How does a binder grip a surface that asks for several kinds of chemistry at once? This site, on a DUF1652 domain-containing protein from Pseudomonadaceae, sets strands with backbone groups available for hydrogen bonding beside a helix that mixes charged and greasy side chains.

The target sequence is: MNRLTFAKALELMKLHFHPFGFEATLETPTSLLVRVFDLTTGDTLLTVTGIRCSTAPSLDDVERIIRTVESDLEVILEDRIPRAM

The starting binder, a nanobody, is: EVQLVESGGGLVQPGGSLRLSCAASGFDSSDSGMSWVRQAPGKGLEWVATINSVGDYTDYVDSVKGRFTISRDNAKKSLYLQMNSLRAEDTAVYYCAKSVLVGSGDWSHYRGQGTLVTVSS

Computed backbone of the complex, before any changes:
Amino acid sequence: MNRLTFAKALELMKLHFHPFGFEATLETPTSLLVRVFDLTTGDTLLTVTGIRCSTAPSLDDVERIIRTVESDLEVILEDRIPRAM
Amino acid sequence: EVQLVESGGGLVQPGGSLRLSCAASGFDSSDSGMSWVRQAPGKGLEWVATINSVGDYTDYVDSVKGRFTISRDNAKKSLYLQMNSLRAEDTAVYYCAKSVLVGSGDWSHYRGQGTLVTVSS
């Protein structure tokens, strides 16, 4: 089984989101809270709650969580950039 | 593209009940938390209730505890809010939302168009 400690899963996710800051905590044994922030200022960019997770995530779980948070982050970053008139 | 469509609002007398529904598409809603937020006339958005992806954890603003029940059906990609013992102060536009807060609490990015609930004699 490709099960990870939560600490190792978090480490992988943090590396993926660099240079953004990334924090995650389990809200319950089955759901995750994630905060993505600006490393320089500490300002929160987004907070995602209720993401399906476990206390011993697989690599597949890590990839799924990354995709979920990336999708949300991309949408938010696009909305912050002015569009051509 | 994320789409959230609320329905079930209407005019109801105090003490009455309504059930709100939300249809979600354009994302895997079974992997994410969902929330109901509301906006009363002349006021800002107020968080009402949250449910996690599995549906085994819920939370509510104090003013609706014991009266409102959030639920979800992941097979139907649907979110629900059962509202009982309605009061005049529950009058608002109700939005379903993916549980993503932008910055310090902006819900405007991942919510639907809303459904109006009016509680009036």
């Amino acid at each position: 089984m490709n099960r990870l400690t939560f600490a190792k899963a978090l480490e992988l996710m943090k590396l993926h989101f660099h240079p953004f800051g990334f924090e995650a905590t389990l809200e319950t044994p089955t759901s995750l809270l994630v905060r993505v922030f600006d490393l320089t200022t500490g300002d929160t960019l987004l907070t995602v709650t209720g993401i399906r997770c476990s206390t011993a995530p697989s690599l597949d779980d890590v990839e799924r969580i990354i995709r979920t948070v990336e999708s949300d982050l991309e949408v938010i970053l696009e909305d912050r950039i002015p569009r051509a008139m | 593209e994320v789409q959230l469509v609320e329905s079930g609002g209407g005019l109801v007398q105090p003490g009455g009940s309504l059930r709100l529904s939300c249809a979600a598409s354009g994302f895997d809603s079974s992997d994410s938390g969902m929330s109901w937020v509301r906006q009363a006339p002349g006021k800002g958005l107020e968080w009402v209730a949250t449910i996690n992806s599995v549906g085994d954890y819920t939370d509510y603003v104090d003013s609706v505890k014991g009266r409102f029940t959030i639920s979800r059906d992941n097979a139907k990609k649907s979110l629900y809010l059962q509202m009982n013992s309605l009061r005049a102060e529950d009058t608002a536009v109700y939005y379903c939302a993916k549980s993503v807060l932008v910055g310090s609490g902006d819900w405007s990015h991942y919510r639907g168009q809303g459904t109006l609930v009016t509680v009036s004699s």

The structures and binding effects here are computed, so treat them as plausible estimates rather than measurements. Numbering runs sequentially along each chain, without an antibody scheme. Each candidate makes one replacement in the parent sequence, the best nanobody so far.

## S99L

S99, in the nanobody's CDR3 loop, lies against target T49 and shares a backbone hydrogen bond with it. Would you keep S99L or drop it? Drop it; predicted binding suffers badly. No reliable bound arrangement emerges, perhaps because leucine crowds the paired backbones.

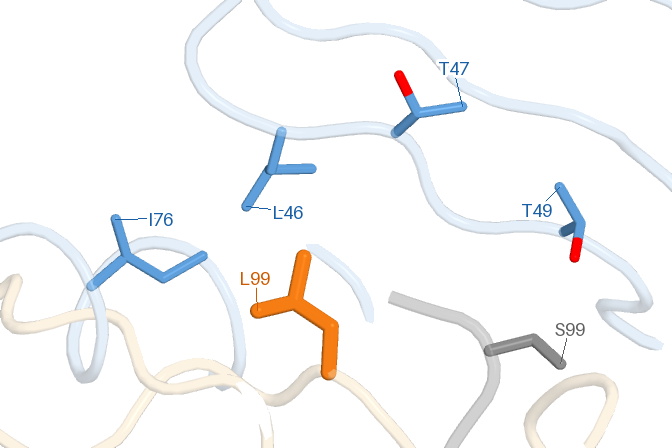
S99L overlaid on the parent's pose, with the old side chain gray, the new one orange, and target L46, T47, T49 and I76 blue. The close-ups each come from a single predicted structure, whose polar contacts are dashed; some don't hold up in repeat predictions, and the text doesn't count them.

## V100H

Next along CDR3, V100 rests on target V48 and D72, between strand and helix. How does V100H affect the favorability of binding? It is predicted to fall steeply. The binder's placement becomes uncertain, which suggests that a larger, polar ring fits this space poorly.

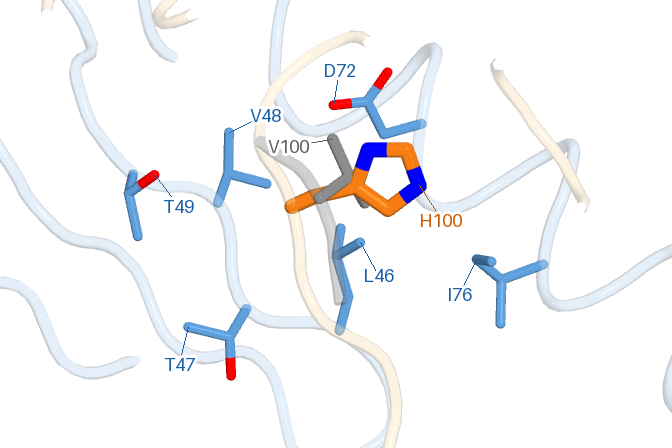
V100H with target L46 through T49, D72 and I76.

## S99T

Return to S99, against target T49. What is S99T, which adds only a methyl group, likely to do? Diminish predicted binding, though less than leucine does. Again there is no dependable pose; even a small branch may be too much here.

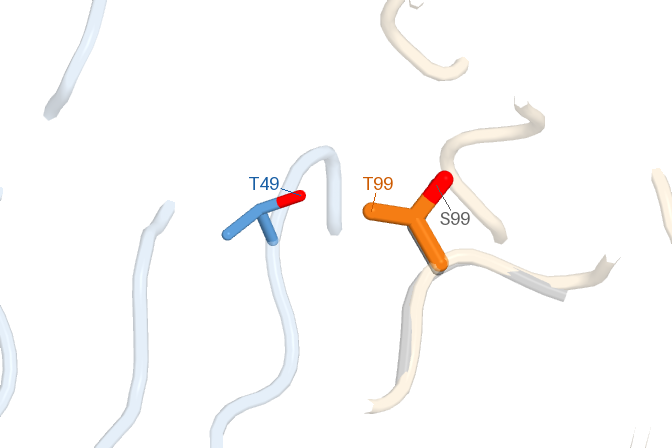
S99T beside target T49.

## S99Y

S99Y keeps a hydroxyl at this same contact with target T49, but mounts it on a ring. Does that improve or worsen binding? It worsens it greatly in the prediction. The complex is again uncertain, and size seems the common difficulty for leucine, threonine and tyrosine.

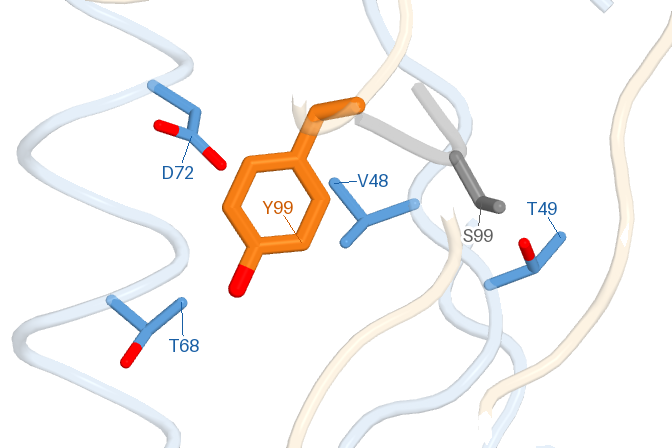
S99Y with target V48, T49, T68 and D72.

## L101F

L101 in CDR3 pairs its backbone with target T47. What is the verdict on L101F? Indifferent: predicted binding hardly changes, and leucine stays. Phenylalanine keeps the backbone bond and adds contact with T47, apparently for little net benefit.

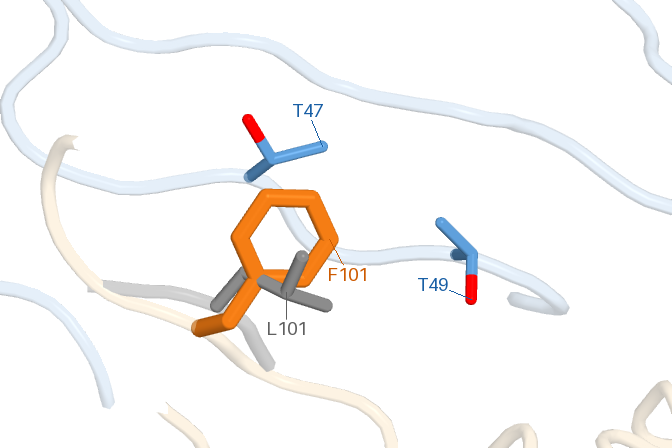
L101F with target T47 and T49.

## Y110L

Y110 in CDR3 hydrogen-bonds to D72 on the target helix and leans on both D72 and V75. Will Y110L let the binder engage more strongly? No, about as strongly by prediction, so the parent sequence stands. Leucine touches only V75, and binder G33 loses its backbone bond to target T49. Tyrosine's hydrogen bond may therefore be worth little.

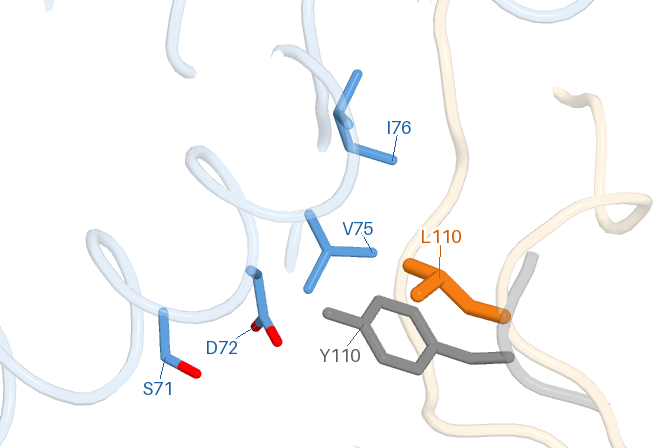
Y110L with target S71, D72, V75 and I76.

## Y110F

Y110F retains the ring lying on target D72 and V75 but removes the hydroxyl bonded to D72. Would you keep it? Keep it; predicted binding improves greatly, and this becomes the parent sequence. F110 touches target D72, V75 and now I76, which binder H109 also reaches. Plausibly the ring covers the helix better than leucine, without the cost of stripping water from a hydroxyl.

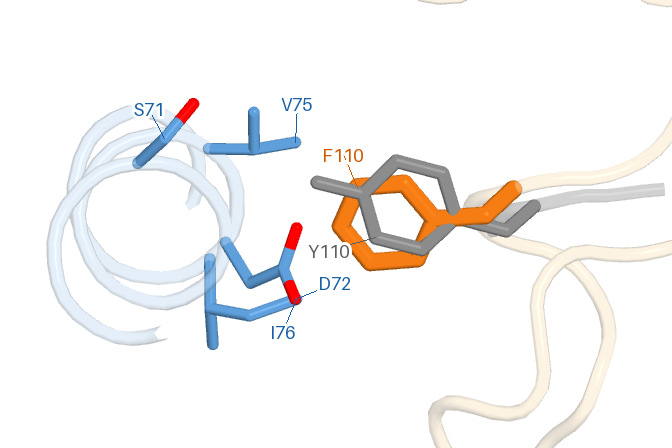
Y110F with target S71, D72, V75 and I76.

## K98R

K98, at the start of CDR3, forms a salt bridge with target D72. What happens to the favorability of binding with K98R? It is computed to rise, and R98 joins the parent sequence. The bridge persists, so the contacts alone do not explain the gain; arginine's broad, flat charged group may meet the carboxylate better.

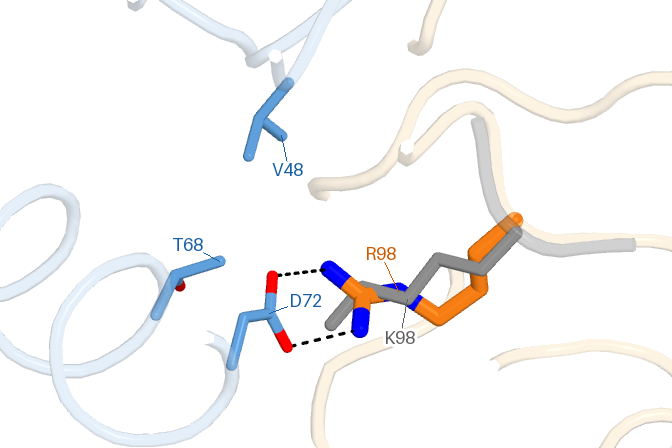
K98R with target V48, T68 and D72.

## G33N

In CDR1, G33 makes a backbone hydrogen bond with target G50. What is G33N likely to do? Sharply diminish predicted binding. The nanobody cannot be placed with confidence, possibly because such a close approach leaves no room for a side chain.

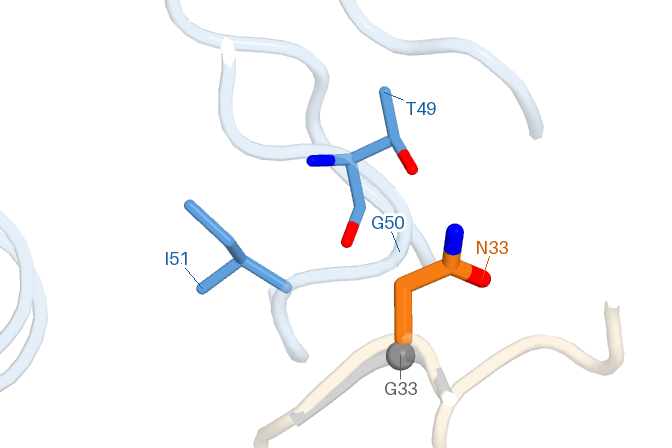
G33N overlaid on the parent's pose, with target T49, G50 and I51.

## G103S

G103 in CDR3 pairs with the backbone of target L45. Can you tell whether G103S helps or hurts? It hurts predicted binding severely. Yet the pairing survives, serine bonds to the backbone of target T44, and binder H109 gains contact with target V75 and D79. These contacts do not explain the loss; the loop may need a shape that glycine adopts most easily.

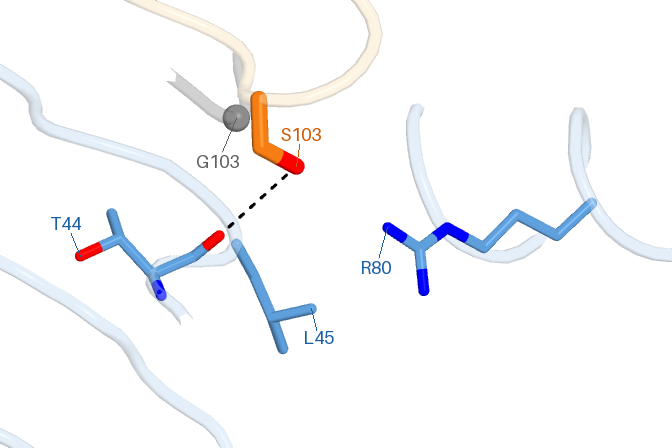
G103S with target T44, L45 and R80.

## S53L

S53 in CDR2 pairs backbones with target G50, hydrogen-bonds through its hydroxyl to the backbone of G50 and R52, and rests against R52. What is the verdict on S53L? Unfavorable: weaker predicted binding. Leucine keeps the pairing and the R52 contact, but the hydroxyl's bonds vanish, probably the main cost. Binder D31 also loses its backbone bond to R52, and binder V54 leaves target T30, despite gains at binder G33 and N52.

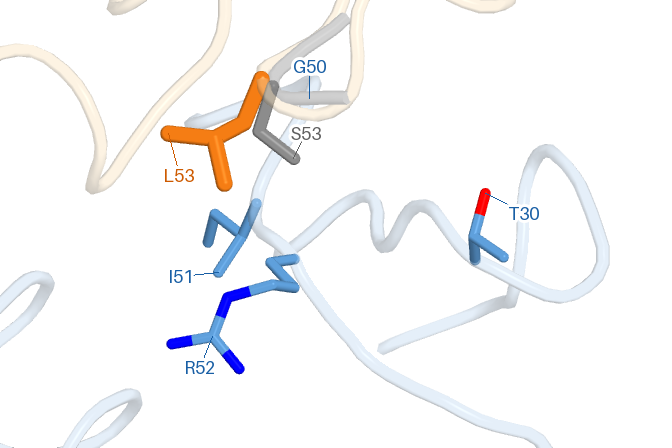
S53L with target T30, G50, I51 and R52.

## G103L

Consider G103 again, paired with target L45. Will G103L give a stronger grip? No, a far weaker one is predicted. Leucine touches target T44, but the L45 bond disappears, as does binder D31's contact with target R64. Together with serine, this suggests that side chains are unwelcome here, polar or greasy.

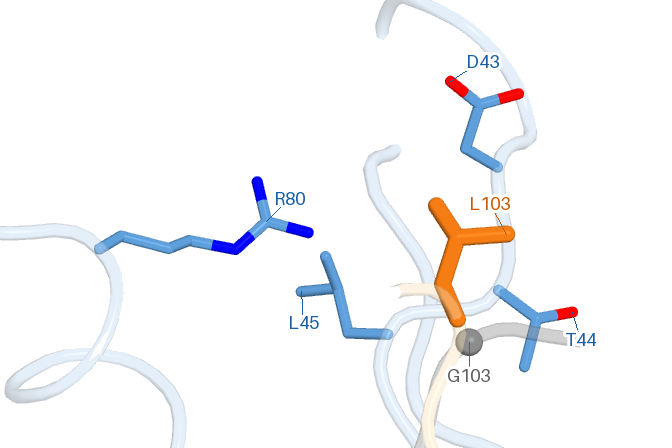
G103L with target D43, T44, L45 and R80.

## F110Y

F110 lies across target D72, V75 and I76, and F110Y restores its hydroxyl, now with binder R98 present. Keep it or drop it? Drop it; predicted binding suffers greatly. Tyrosine bonds to the D72 backbone and still touches D72 and V75, but loses I76. A hydrogen bond seemingly cannot repay the poorer nonpolar fit.

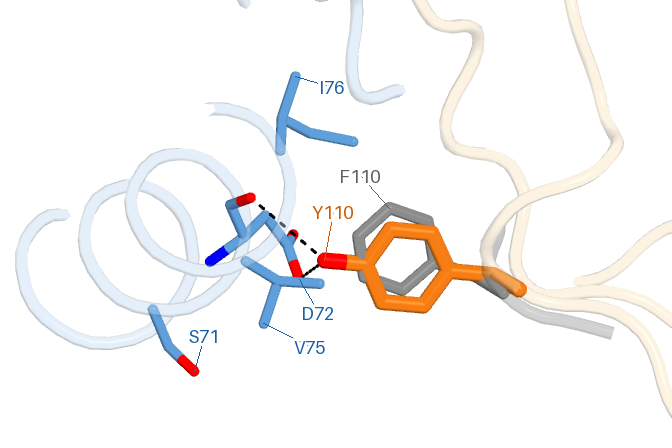
F110Y with target S71, D72, V75 and I76.

## Y57A

Y57 in CDR2 only grazes target T28. How does Y57A affect the favorability of binding? It is essentially unaffected in the prediction, and tyrosine stays. Alanine is just as marginal a neighbor of T28, so the ring probably contributes little.

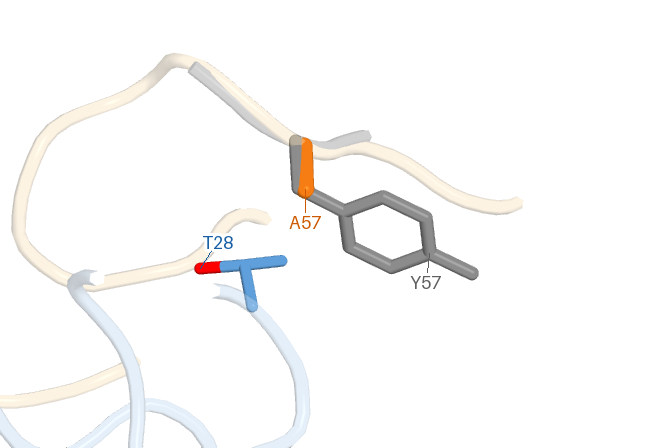
Y57A beside target T28.

## L101I

L101 still meets target T47 through its backbone. What should we expect from the isomeric replacement L101I? Enhanced predicted binding, so I101 enters the parent sequence. It keeps the bond and settles against T47. Phenylalanine also adds that contact without benefit, so the difference may be isoleucine's branching near the backbone, which favors a strand shape.

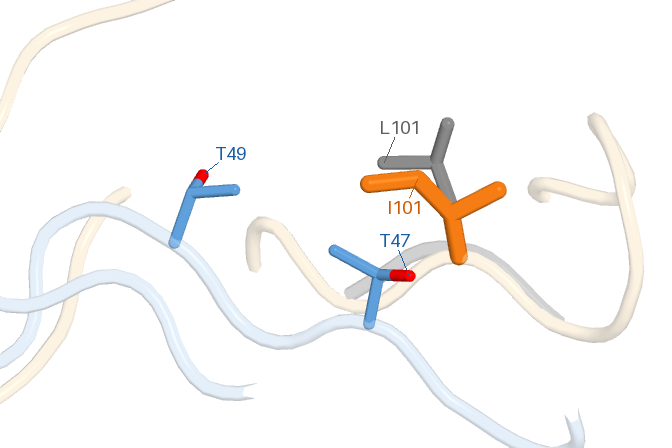
L101I with target T47 and T49.

## R98M

R98 holds the salt bridge to target D72, and R98M substitutes a long, uncharged chain. Does binding improve or worsen? It is predicted to worsen greatly. Methionine scarcely reaches D72, suggesting that the charge shared by lysine and arginine is what counts.

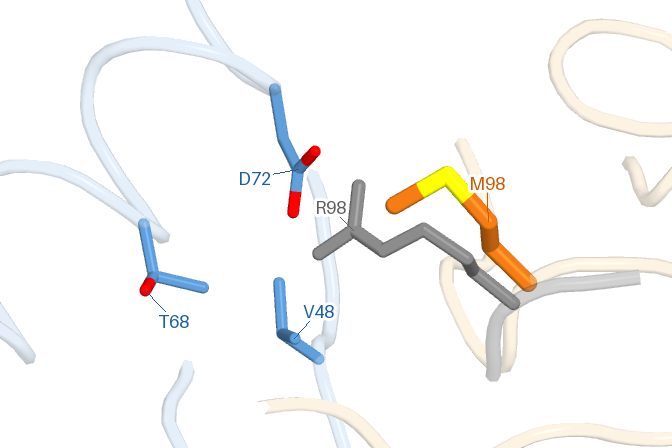
R98M with target V48, T68 and D72.

## G33D

G33D puts an acid where CDR1 bonds to the backbone of target G50. What is the verdict? Unfavorable: much weaker predicted binding. As with asparagine, no trustworthy pose appears, which points to bulk or backbone shape more than charge.

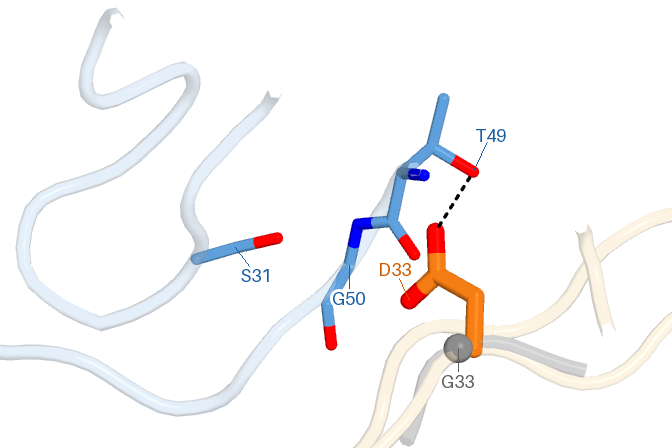
G33D with target S31, T49 and G50.

## H109E

H109 in CDR3 sits against target I76. Will H109E let the binder engage more strongly? No, far less strongly by prediction. Glutamate lands near target D79, and the negative charges probably repel.

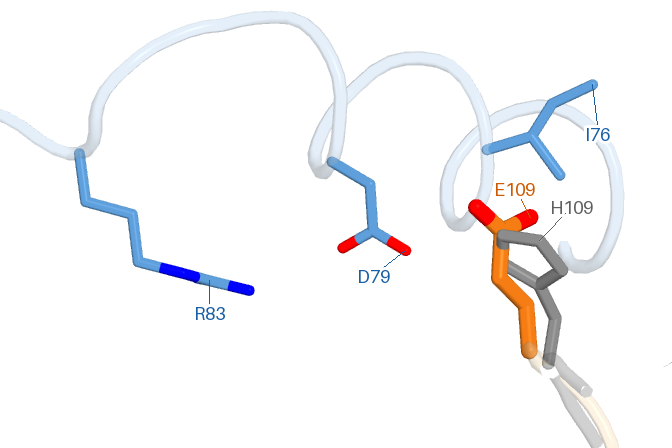
H109E with target I76, D79 and R83.

## What this target wants

The best candidate carries K98R, L101I and Y110F. Its interface is confidently modelled, and it is predicted to bind far better than the starting nanobody.

Its sequence is: EVQLVESGGGLVQPGGSLRLSCAASGFDSSDSGMSWVRQAPGKGLEWVATINSVGDYTDYVDSVKGRFTISRDNAKKSLYLQMNSLRAEDTAVYYCARSVIVGSGDWSHFRGQGTLVTVSS

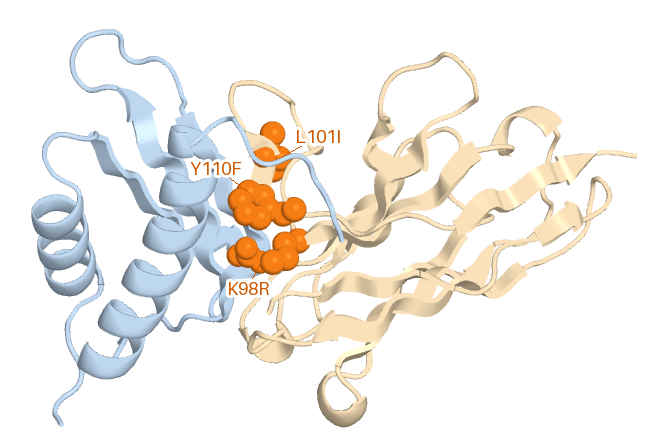
The final complex, with the target pale blue, the binder pale orange, and side chains that differ from the start as orange spheres.

Along the target strand from L45 to R52, the predictions favor close backbone pairing through binder positions 31, 33, 53, 99, 101 and 103. They prefer glycine at 33 and 103, a small serine at 99, serine's hydroxyl at 53, and isoleucine at 101. Binder D31 adds a salt bridge to target R52, though no candidate tests it.

Toward the target helix, they favor a positive charge at binder position 98, preferably arginine, facing target D72. They also favor a compact valine at 100 and a ring without a hydroxyl at 110, while the ring at 57 appears dispensable.

What the predictions discourage is added bulk at binder positions 33, 53, 99, 100 and 103, loss of the charge at 98, and an acid at 109 beside target D79.